Side-chain replacements in a minibinder against an HPt domain-containing protein

The target is an HPt domain-containing protein from Chaetothyriales.

Target sequence: MDEEGDRDFSKSIVFGFFDQAKETFDQMEKEIQNKDLEKLSSLGHFLKGSSATLGFNKVRDECEKIQHYGHNKDATGETDIKDNEACLRLINESVAEATKQHATVKKLMDSFYAES

Starting binder sequence: GRLSESQQEKLIKLVENMFDDNPELEDEIVRKLRETSDVSELIRILRELLREYGGKYGIPFKLLIRGVESQQ

Co-folded model of the target and the binder:
């Protein structure tokens, strides 16, 4: 009846994502200090992909912006931002927002997967 | 243990969304996920790939491994 293996599977991936997203946001803060735009773009790309698959769209949207800013593009990827410091500031803002949205959805998933 | 077809497809979707910047690696991982449903063997394969590609792809590979390990 209950697809217990699938619930365990989905729970593991969802909470694995939350743990690794937290670790990734921490690394992004370090890479902002290192001014490593390419690494920041790569980290944003990973979280965009995983959050999109899991349906966490507000996290995905911020990670997509980080991906673009790290390649010297605007939020949509359509226009160049040649000023690296501007890109780093925009990334910092999106990391802060992604962190906030991550905490919000984690609380929702804590409740969803709670058992009593 | 063994992954179900549904679980394999969920992992494949993650791979397609996380590794689309490297189509050759993406295709290799997808092929391994389609060919291998044995949990222990898949963990071994993914850990080998993590060792080889973990500099850039460590976080994605660790997420996949955590999902597969839940079915041990």
């Amino acid at each position: 009846m209950d697809e217990e293996g699938d619930r365990d599977f989905s729970k593991s991936i969802v909470f694995g994502f939350f743990d690794q997203a937290k670790e990734t946001f921490d690394q992004m803060e370090k890479e902002i200090q290192n001014k490593d735009l390419e690494k920041l773009s790569s980290l944003g790309h990973f979280l965009k992909g995983s959050s999109a698959t899991l349906g966490f769209n507000k996290v995905r949207d911020e990670c997509e912006k980080i991906q673009h800013y790290g390649h010297n593009k605007d939020a949509t990827g359509e226009t160049d931002i040649k000023d690296n410091e501007a890109c780093l500031r925009l990334i910092n803002e999106s990391v802060a927002e992604a962190t906030k949205q991550h905490a919000t959805v984690k609380k929702l998933m804590d409740s969803f997967y709670a058992e009593s | 243990g063994r992954l179900s077809e549904s679980q394999q497809e969920k992992l494949i979707k993650l791979v397609e969304n996380m590794f689309d910047d490297n189509p050759e690696l993406e295709d290799e991982i997808v092929r391994k996920l389609r060919e291998t449903s044995d949990v222990s063997e898949l963990i071994r394969i993914l850990r080998e790939l993590l060792r080889e590609y973990g500099g850039k792809y460590g976080i994605p590979f660790k997420l996949l491994i955590r999902g597969v390990e839940s079915q041990q």

All structures and binding outcomes described here are computed predictions, and none comes from an assay.

Round 1. The Q7M variant is predicted to bind far more weakly than the starting design, which serves as the template. Q7, in the binder's first helix, hydrogen bonds to target D6 and rests against target F9. Methionine lacks the amide that makes this bond. The variant cannot be placed on the target with confidence, so its contacts are unknown and the explanation is tentative.

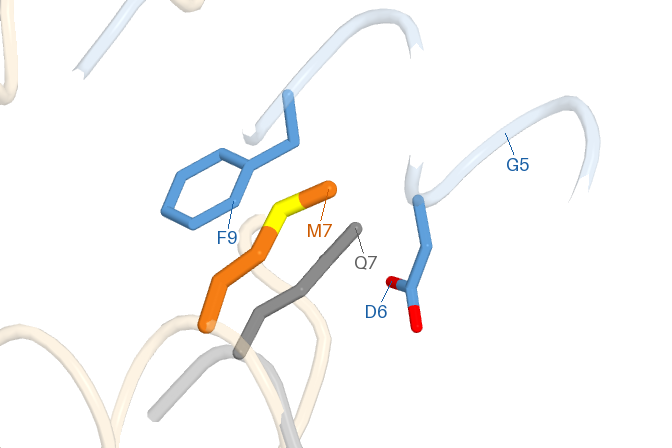
Q7M beside target G5, D6 and F9, with the old side chain in gray, the new one in orange and target residues in blue. The close-ups each come from a single predicted structure, whose polar contacts are dashed; only those that persist from model to model count as bonds in the text.

Round 2. Under S4T, predicted affinity holds about steady, and the template keeps serine. Binder S4 lies in a loop and only grazes target D6, as does the threonine. The added methyl group probably has little to gain or disturb at this edge of the interface.

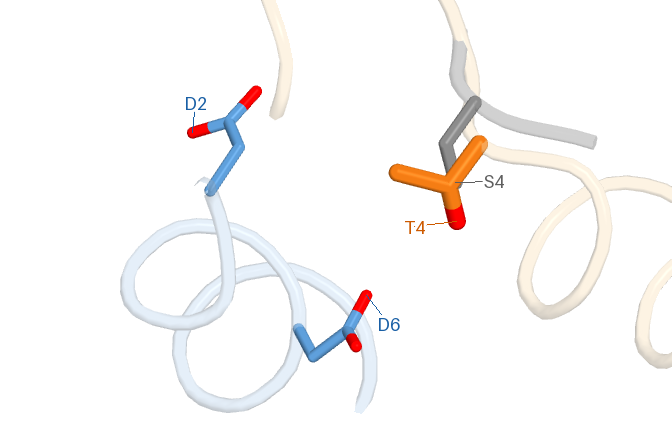
S4T with target D2 and D6.

Round 3. For L14M, the computed verdict is impaired binding, and leucine stays. From the first helix, binder L14 packs against target I13, S50 and T53. Methionine reaches I13 and T53 but no longer S50. Its unbranched, flexible chain may fill the space less well in this template.

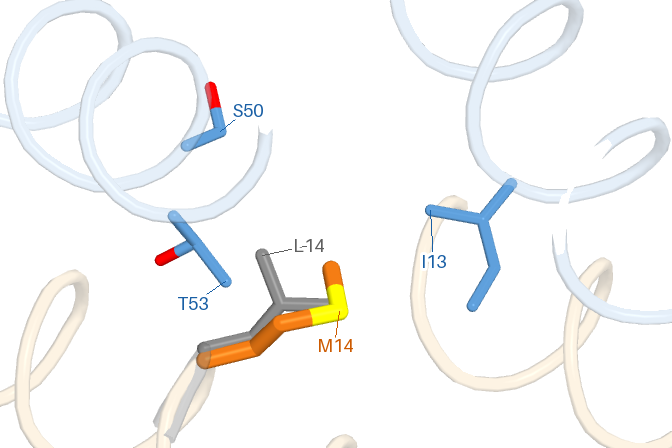
L14M with target I13, S50 and T53.

Round 4. With S70N, the binder is predicted to grip the target far worse, so the replacement is dropped. S70, in the binder's third helix, lightly brushes target D8, F9 and S12, whereas asparagine packs against S12. Elsewhere, binder S6 gains a hydrogen bond to target D6, and binder K10 gains a salt bridge to D6 and a hydrogen bond to target S10. Binder Q7, however, loses its bond to D6. The larger side chain may shift this end of the interface in a way the new polar contacts do not repay.

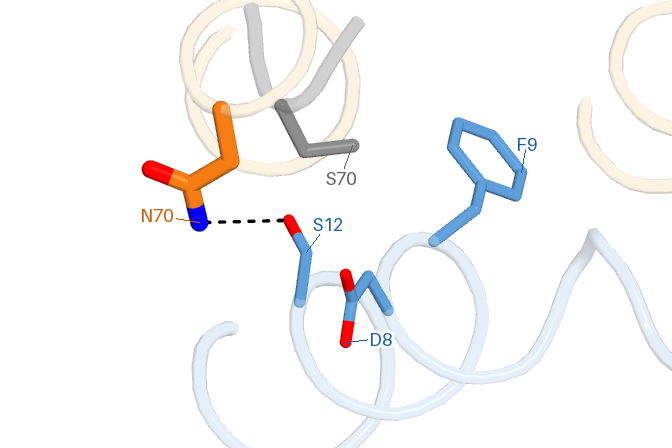
S70N with target D8, F9 and S12.

Round 5. If L63M is introduced, the expected result is a large impairment, and the template is unchanged. Binder L63, in the third helix, lies against target I13, G16 and F17. Methionine keeps F17 and reaches target S50 but gives up I13 and G16, while binder M18 loses its packing on target G49. Hydrophobic character alone appears insufficient here, and side-chain shape probably matters.

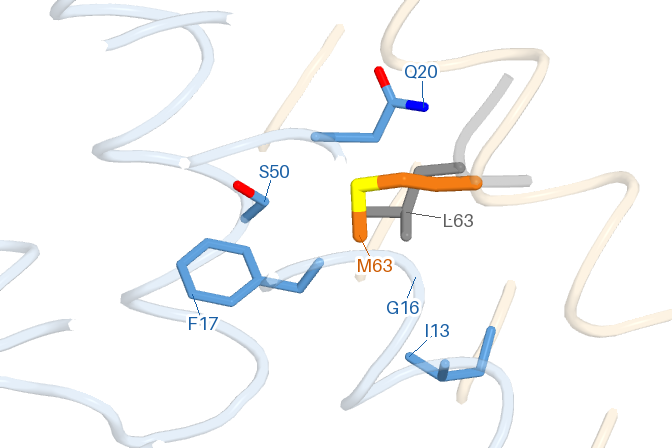
L63M with target I13, G16, F17, Q20 and S50.

Round 6. Grafting Q71Y onto the template greatly loosens its predicted grip, and glutamine is retained. Near the end of the third helix, binder Q71 hydrogen bonds to the backbone of target G5 and packs against target F9. A bulky, rigid tyrosine may be unable to reproduce that arrangement, but the modelled complex is too uncertain to show its contacts.

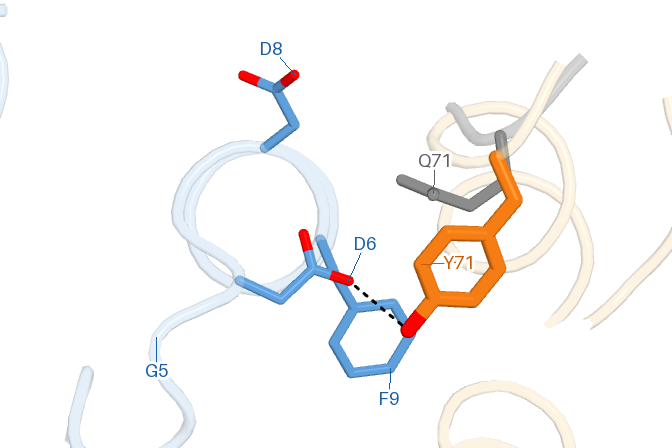
Q71Y with target G5, D6, D8 and F9.

Round 7. The K13R variant is essentially no different from the template in predicted binding and is not adopted. Lysine and arginine at this first-helix position both make only glancing contact with target T53. Binder I59 loses its packing against target Q20, with no evident cost. Exchanging one long, positive side chain for another seems to matter little here.

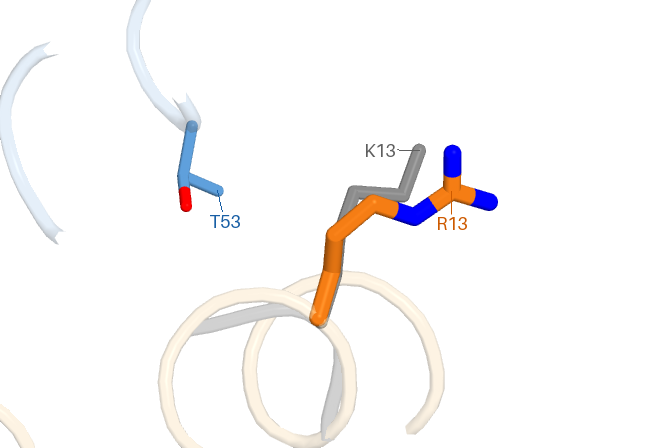
K13R with target T53.

Round 8. Under Q7T, predicted affinity falls sharply, and the template keeps Q7. Threonine still packs against target F9, but the hydrogen bond to target D6 is gone. Its hydroxyl sits close to the binder's backbone and probably lacks the reach of glutamine's amide. Together with Q7M, this suggests that the position needs both length and polarity.

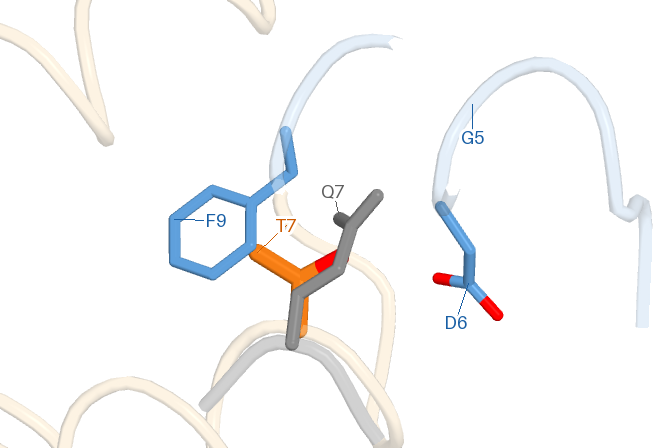
Q7T with target G5, D6 and F9.

Round 9. For Q71A, the predicted verdict is a weaker binder, which is set aside. Alanine preserves contact with target F9 but cannot replace glutamine's hydrogen bond to the backbone of target G5. Binder L14 also loses its packing on target I13, and binder R66 its backbone hydrogen bond to target S12. The glutamine may therefore help position the binder beyond its immediate surroundings.

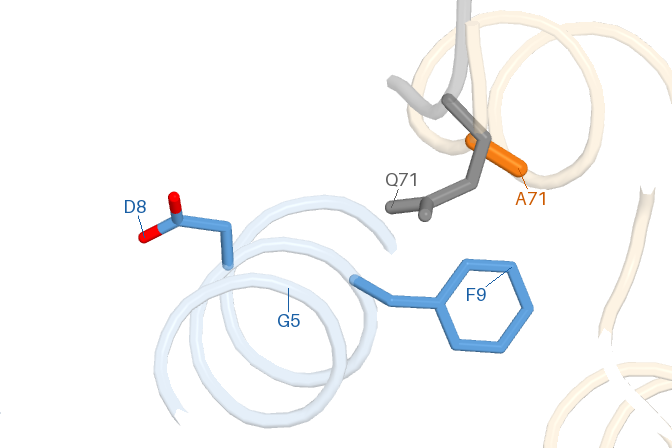
Q71A with target G5, D8 and F9.

Round 10. With L14H, the modelled grip on the target worsens, and leucine again stays. Histidine keeps the contacts with target S50 and T53 and adds target L54, but leaves target I13. A flat, polar ring is plausibly a poorer match than an aliphatic chain for this partly hydrophobic patch.

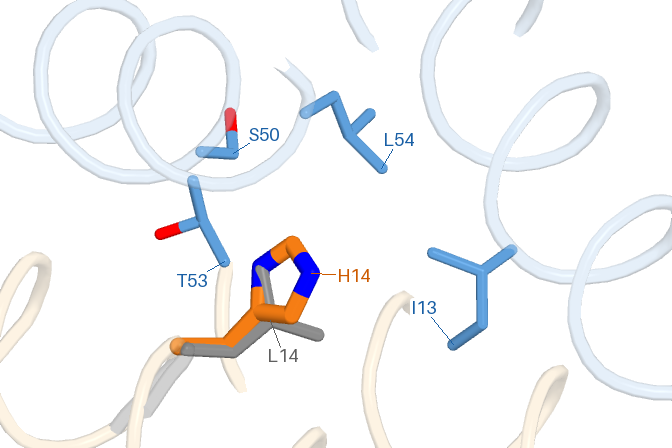
L14H with target I13, S50, T53 and L54.

Round 11. If P60A is introduced, binding is predicted to improve, and this variant becomes the template. Binder P60, in the third helix, packs against target F46, which alanine hardly reaches. Binder Q71 gains packing on target G5, while binder I59 loses packing on target Q20. These contacts do not readily explain the gain. Proline constrains the backbone and lacks an amide hydrogen, so alanine may let the helix settle more favorably.

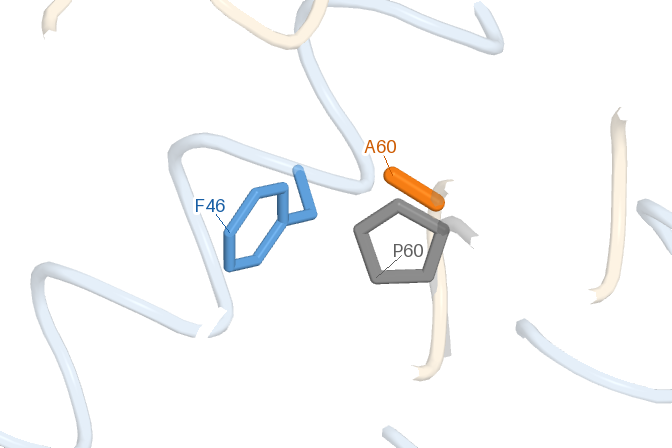
P60A with target F46.

Round 12. Grafting Q7M onto the template, which now carries A60, greatly weakens its predicted hold, and Q7 is kept. This time the complex can be interpreted: methionine packs against target G5, D6 and F9 but makes no hydrogen bond to D6. Binder K13 loses packing on target T53, and binder Q71 on target G5. Nonpolar contact seems a poor substitute for an amide beside the acidic D6.

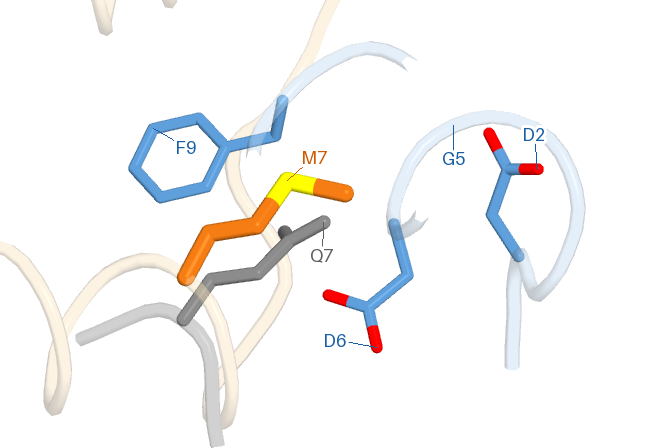
Q7M with target D2, G5, D6 and F9.

Round 13. The Q71K variant is a weaker predicted binder than the template and is discarded. Lysine keeps contact with target F9 but loses both the packing on target G5 and the hydrogen bond to its backbone. Binder L63 also comes away from target I13. With tyrosine and alanine also faring worse, the inference is that this site suits the size and neutral amide of glutamine.

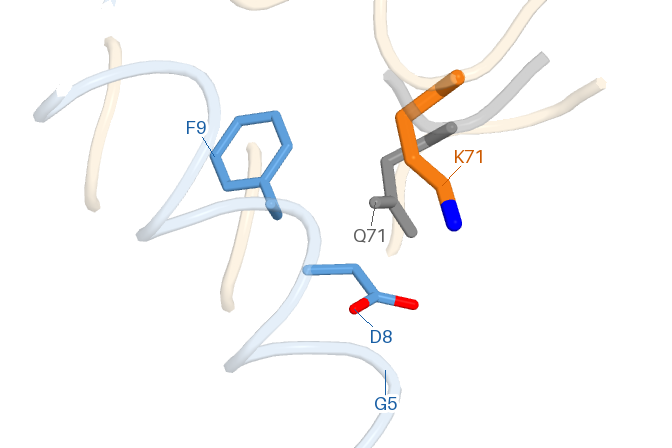
Q71K with target G5, D8 and F9.

Round 14. Under I59E, predicted affinity goes up, and the replacement joins P60A in the template. Binder I59, in the third helix, hydrogen bonds to target Q20 through its backbone. Glutamate keeps that bond, adds a side-chain hydrogen bond to Q20 and packs against target F46. Its carboxylate can accept a bond from an amide while its methylene groups lie against a ring, which may explain the gain.

The surrounding contacts shift as well. Binder M18 and L63 gain packing on target F46, and binder S6 gains a hydrogen bond to target D6. Binder Y57 loses contact with F46, binder K13 with target T53, and binder L63 with target I13.

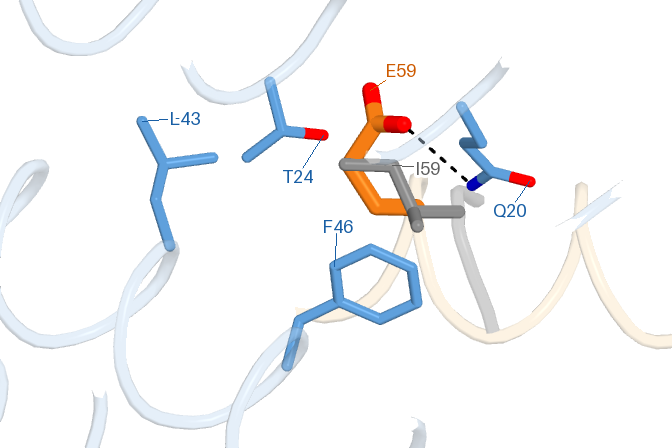
I59E with target Q20, T24, L43 and F46.

Round 15. For L63F, the computed verdict is an improved binder, and it is carried forward as the template. Binder L63 at this stage packs against target F17 and F46 and has a backbone hydrogen bond to target Q20. Phenylalanine lacks that bond but packs against F17, Q20, F46 and S50. Binder D20 gains a salt bridge to target K48, while binder L14 loses contact with target S50. A broad, rigid ring probably fills the space between the target's aromatic residues better than leucine does. Methionine, tested on an earlier template, offers no such surface.

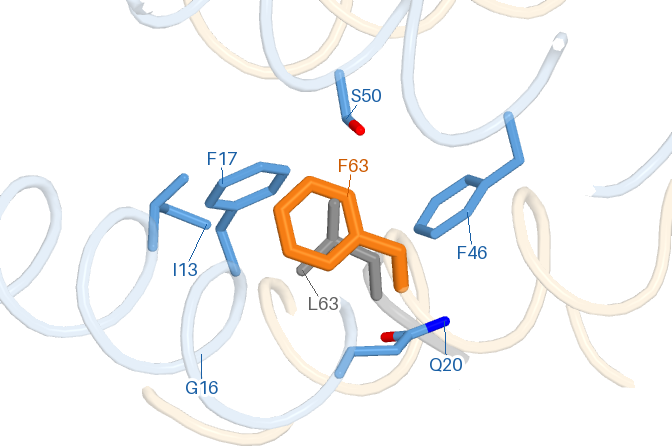
L63F with target I13, G16, F17, Q20, F46 and S50.

Round 16. With L14V, the binder is expected to hold the target less well, so L14 remains. Leucine now packs only against target T53, and valine does the same, while binder R66 gains a salt bridge to target E23. The contacts do not account for the decline. Valine is shorter and less favorable in a helix, and either property could contribute.

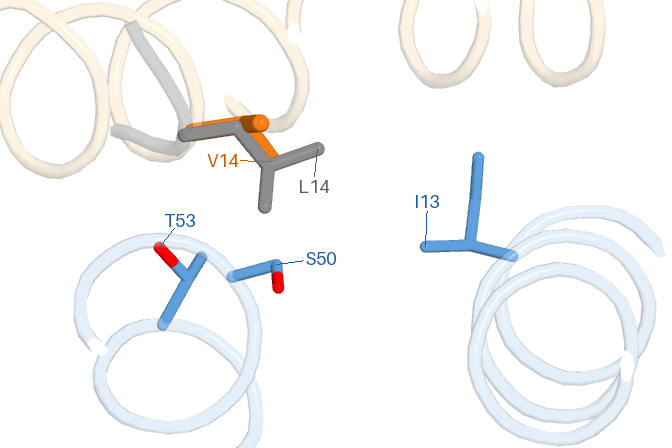
L14V with target I13, S50 and T53.

Round 17. If R66K is introduced, the prediction is for little or no change in binding, and arginine is kept. Binder R66, in the third helix, packs against target G16 and hydrogen bonds to its backbone. Lysine gives up these contacts and only skims target Q20. They therefore seem to contribute little in this template, at least when a long, positive side chain remains.

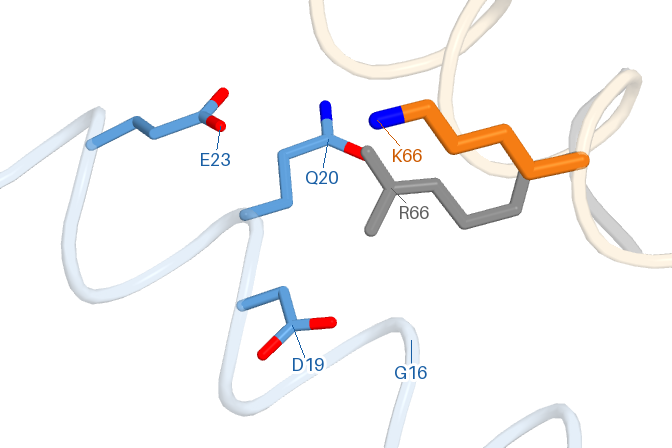
R66K with target G16, D19, Q20 and E23.

Round 18. Grafting L14M onto the template leaves its predicted grip about the same, and the replacement is not kept. Methionine retains leucine's contact with target T53 and adds target I13. In round 3 the same replacement was unfavorable and cost a contact with target S50. Binder F63 now packs against S50 and L14 no longer does, which may be why methionine is tolerated.

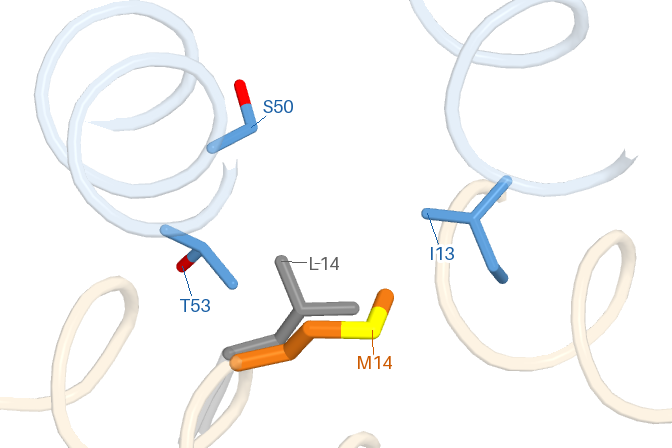
L14M with target I13, S50 and T53.

The best design overall carries I59E+P60A+L63F, all in the third helix. It is predicted to bind far better than the starting design, and its interface is modelled with confidence.

Final binder sequence: GRLSESQQEKLIKLVENMFDDNPELEDEIVRKLRETSDVSELIRILRELLREYGGKYGEAFKFLIRGVESQQ

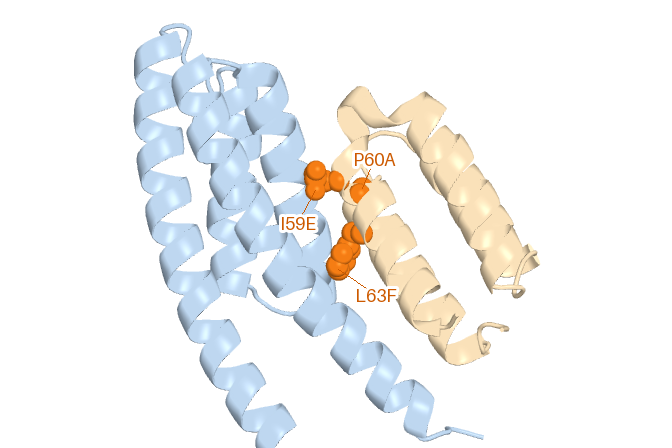
The whole final complex, with the target in pale blue, the binder in pale orange and the side chains that differ from the start as orange spheres.

Against this target, the predictions favor a third helix that fits closely around target F17, Q20 and F46. The preferred binder residues are an aromatic phenylalanine at 63, a glutamate at 59 that can both bond to Q20 and lie against F46, and alanine in place of proline at 60. Methionine at 63 is disfavored on the starting template.

Around target F9, the predictions favor keeping glutamine at binder positions 7 and 71, with binder K10 and L11 completing the packing. Methionine or threonine at 7, and tyrosine, alanine or lysine at 71, are to be avoided. In the final model both glutamines pack against F9 without their earlier hydrogen bonds, so those bonds may not be the whole reason for the preference. Binder position 70 is better left as a small serine, which ends up hydrogen bonded to target S12, than enlarged to asparagine.

Beside target T53, leucine is the safest predicted choice at binder position 14. Histidine and valine are disfavored, and methionine is at best neutral. Binder N17 and M18 cover target G49 and its surroundings, binder D20 and D21 meet target H45, and D20 also pairs with target K48, although these binder positions are untested. Conservative replacements at binder positions 4, 13 and 66 are predicted to be tolerated but to offer no gain.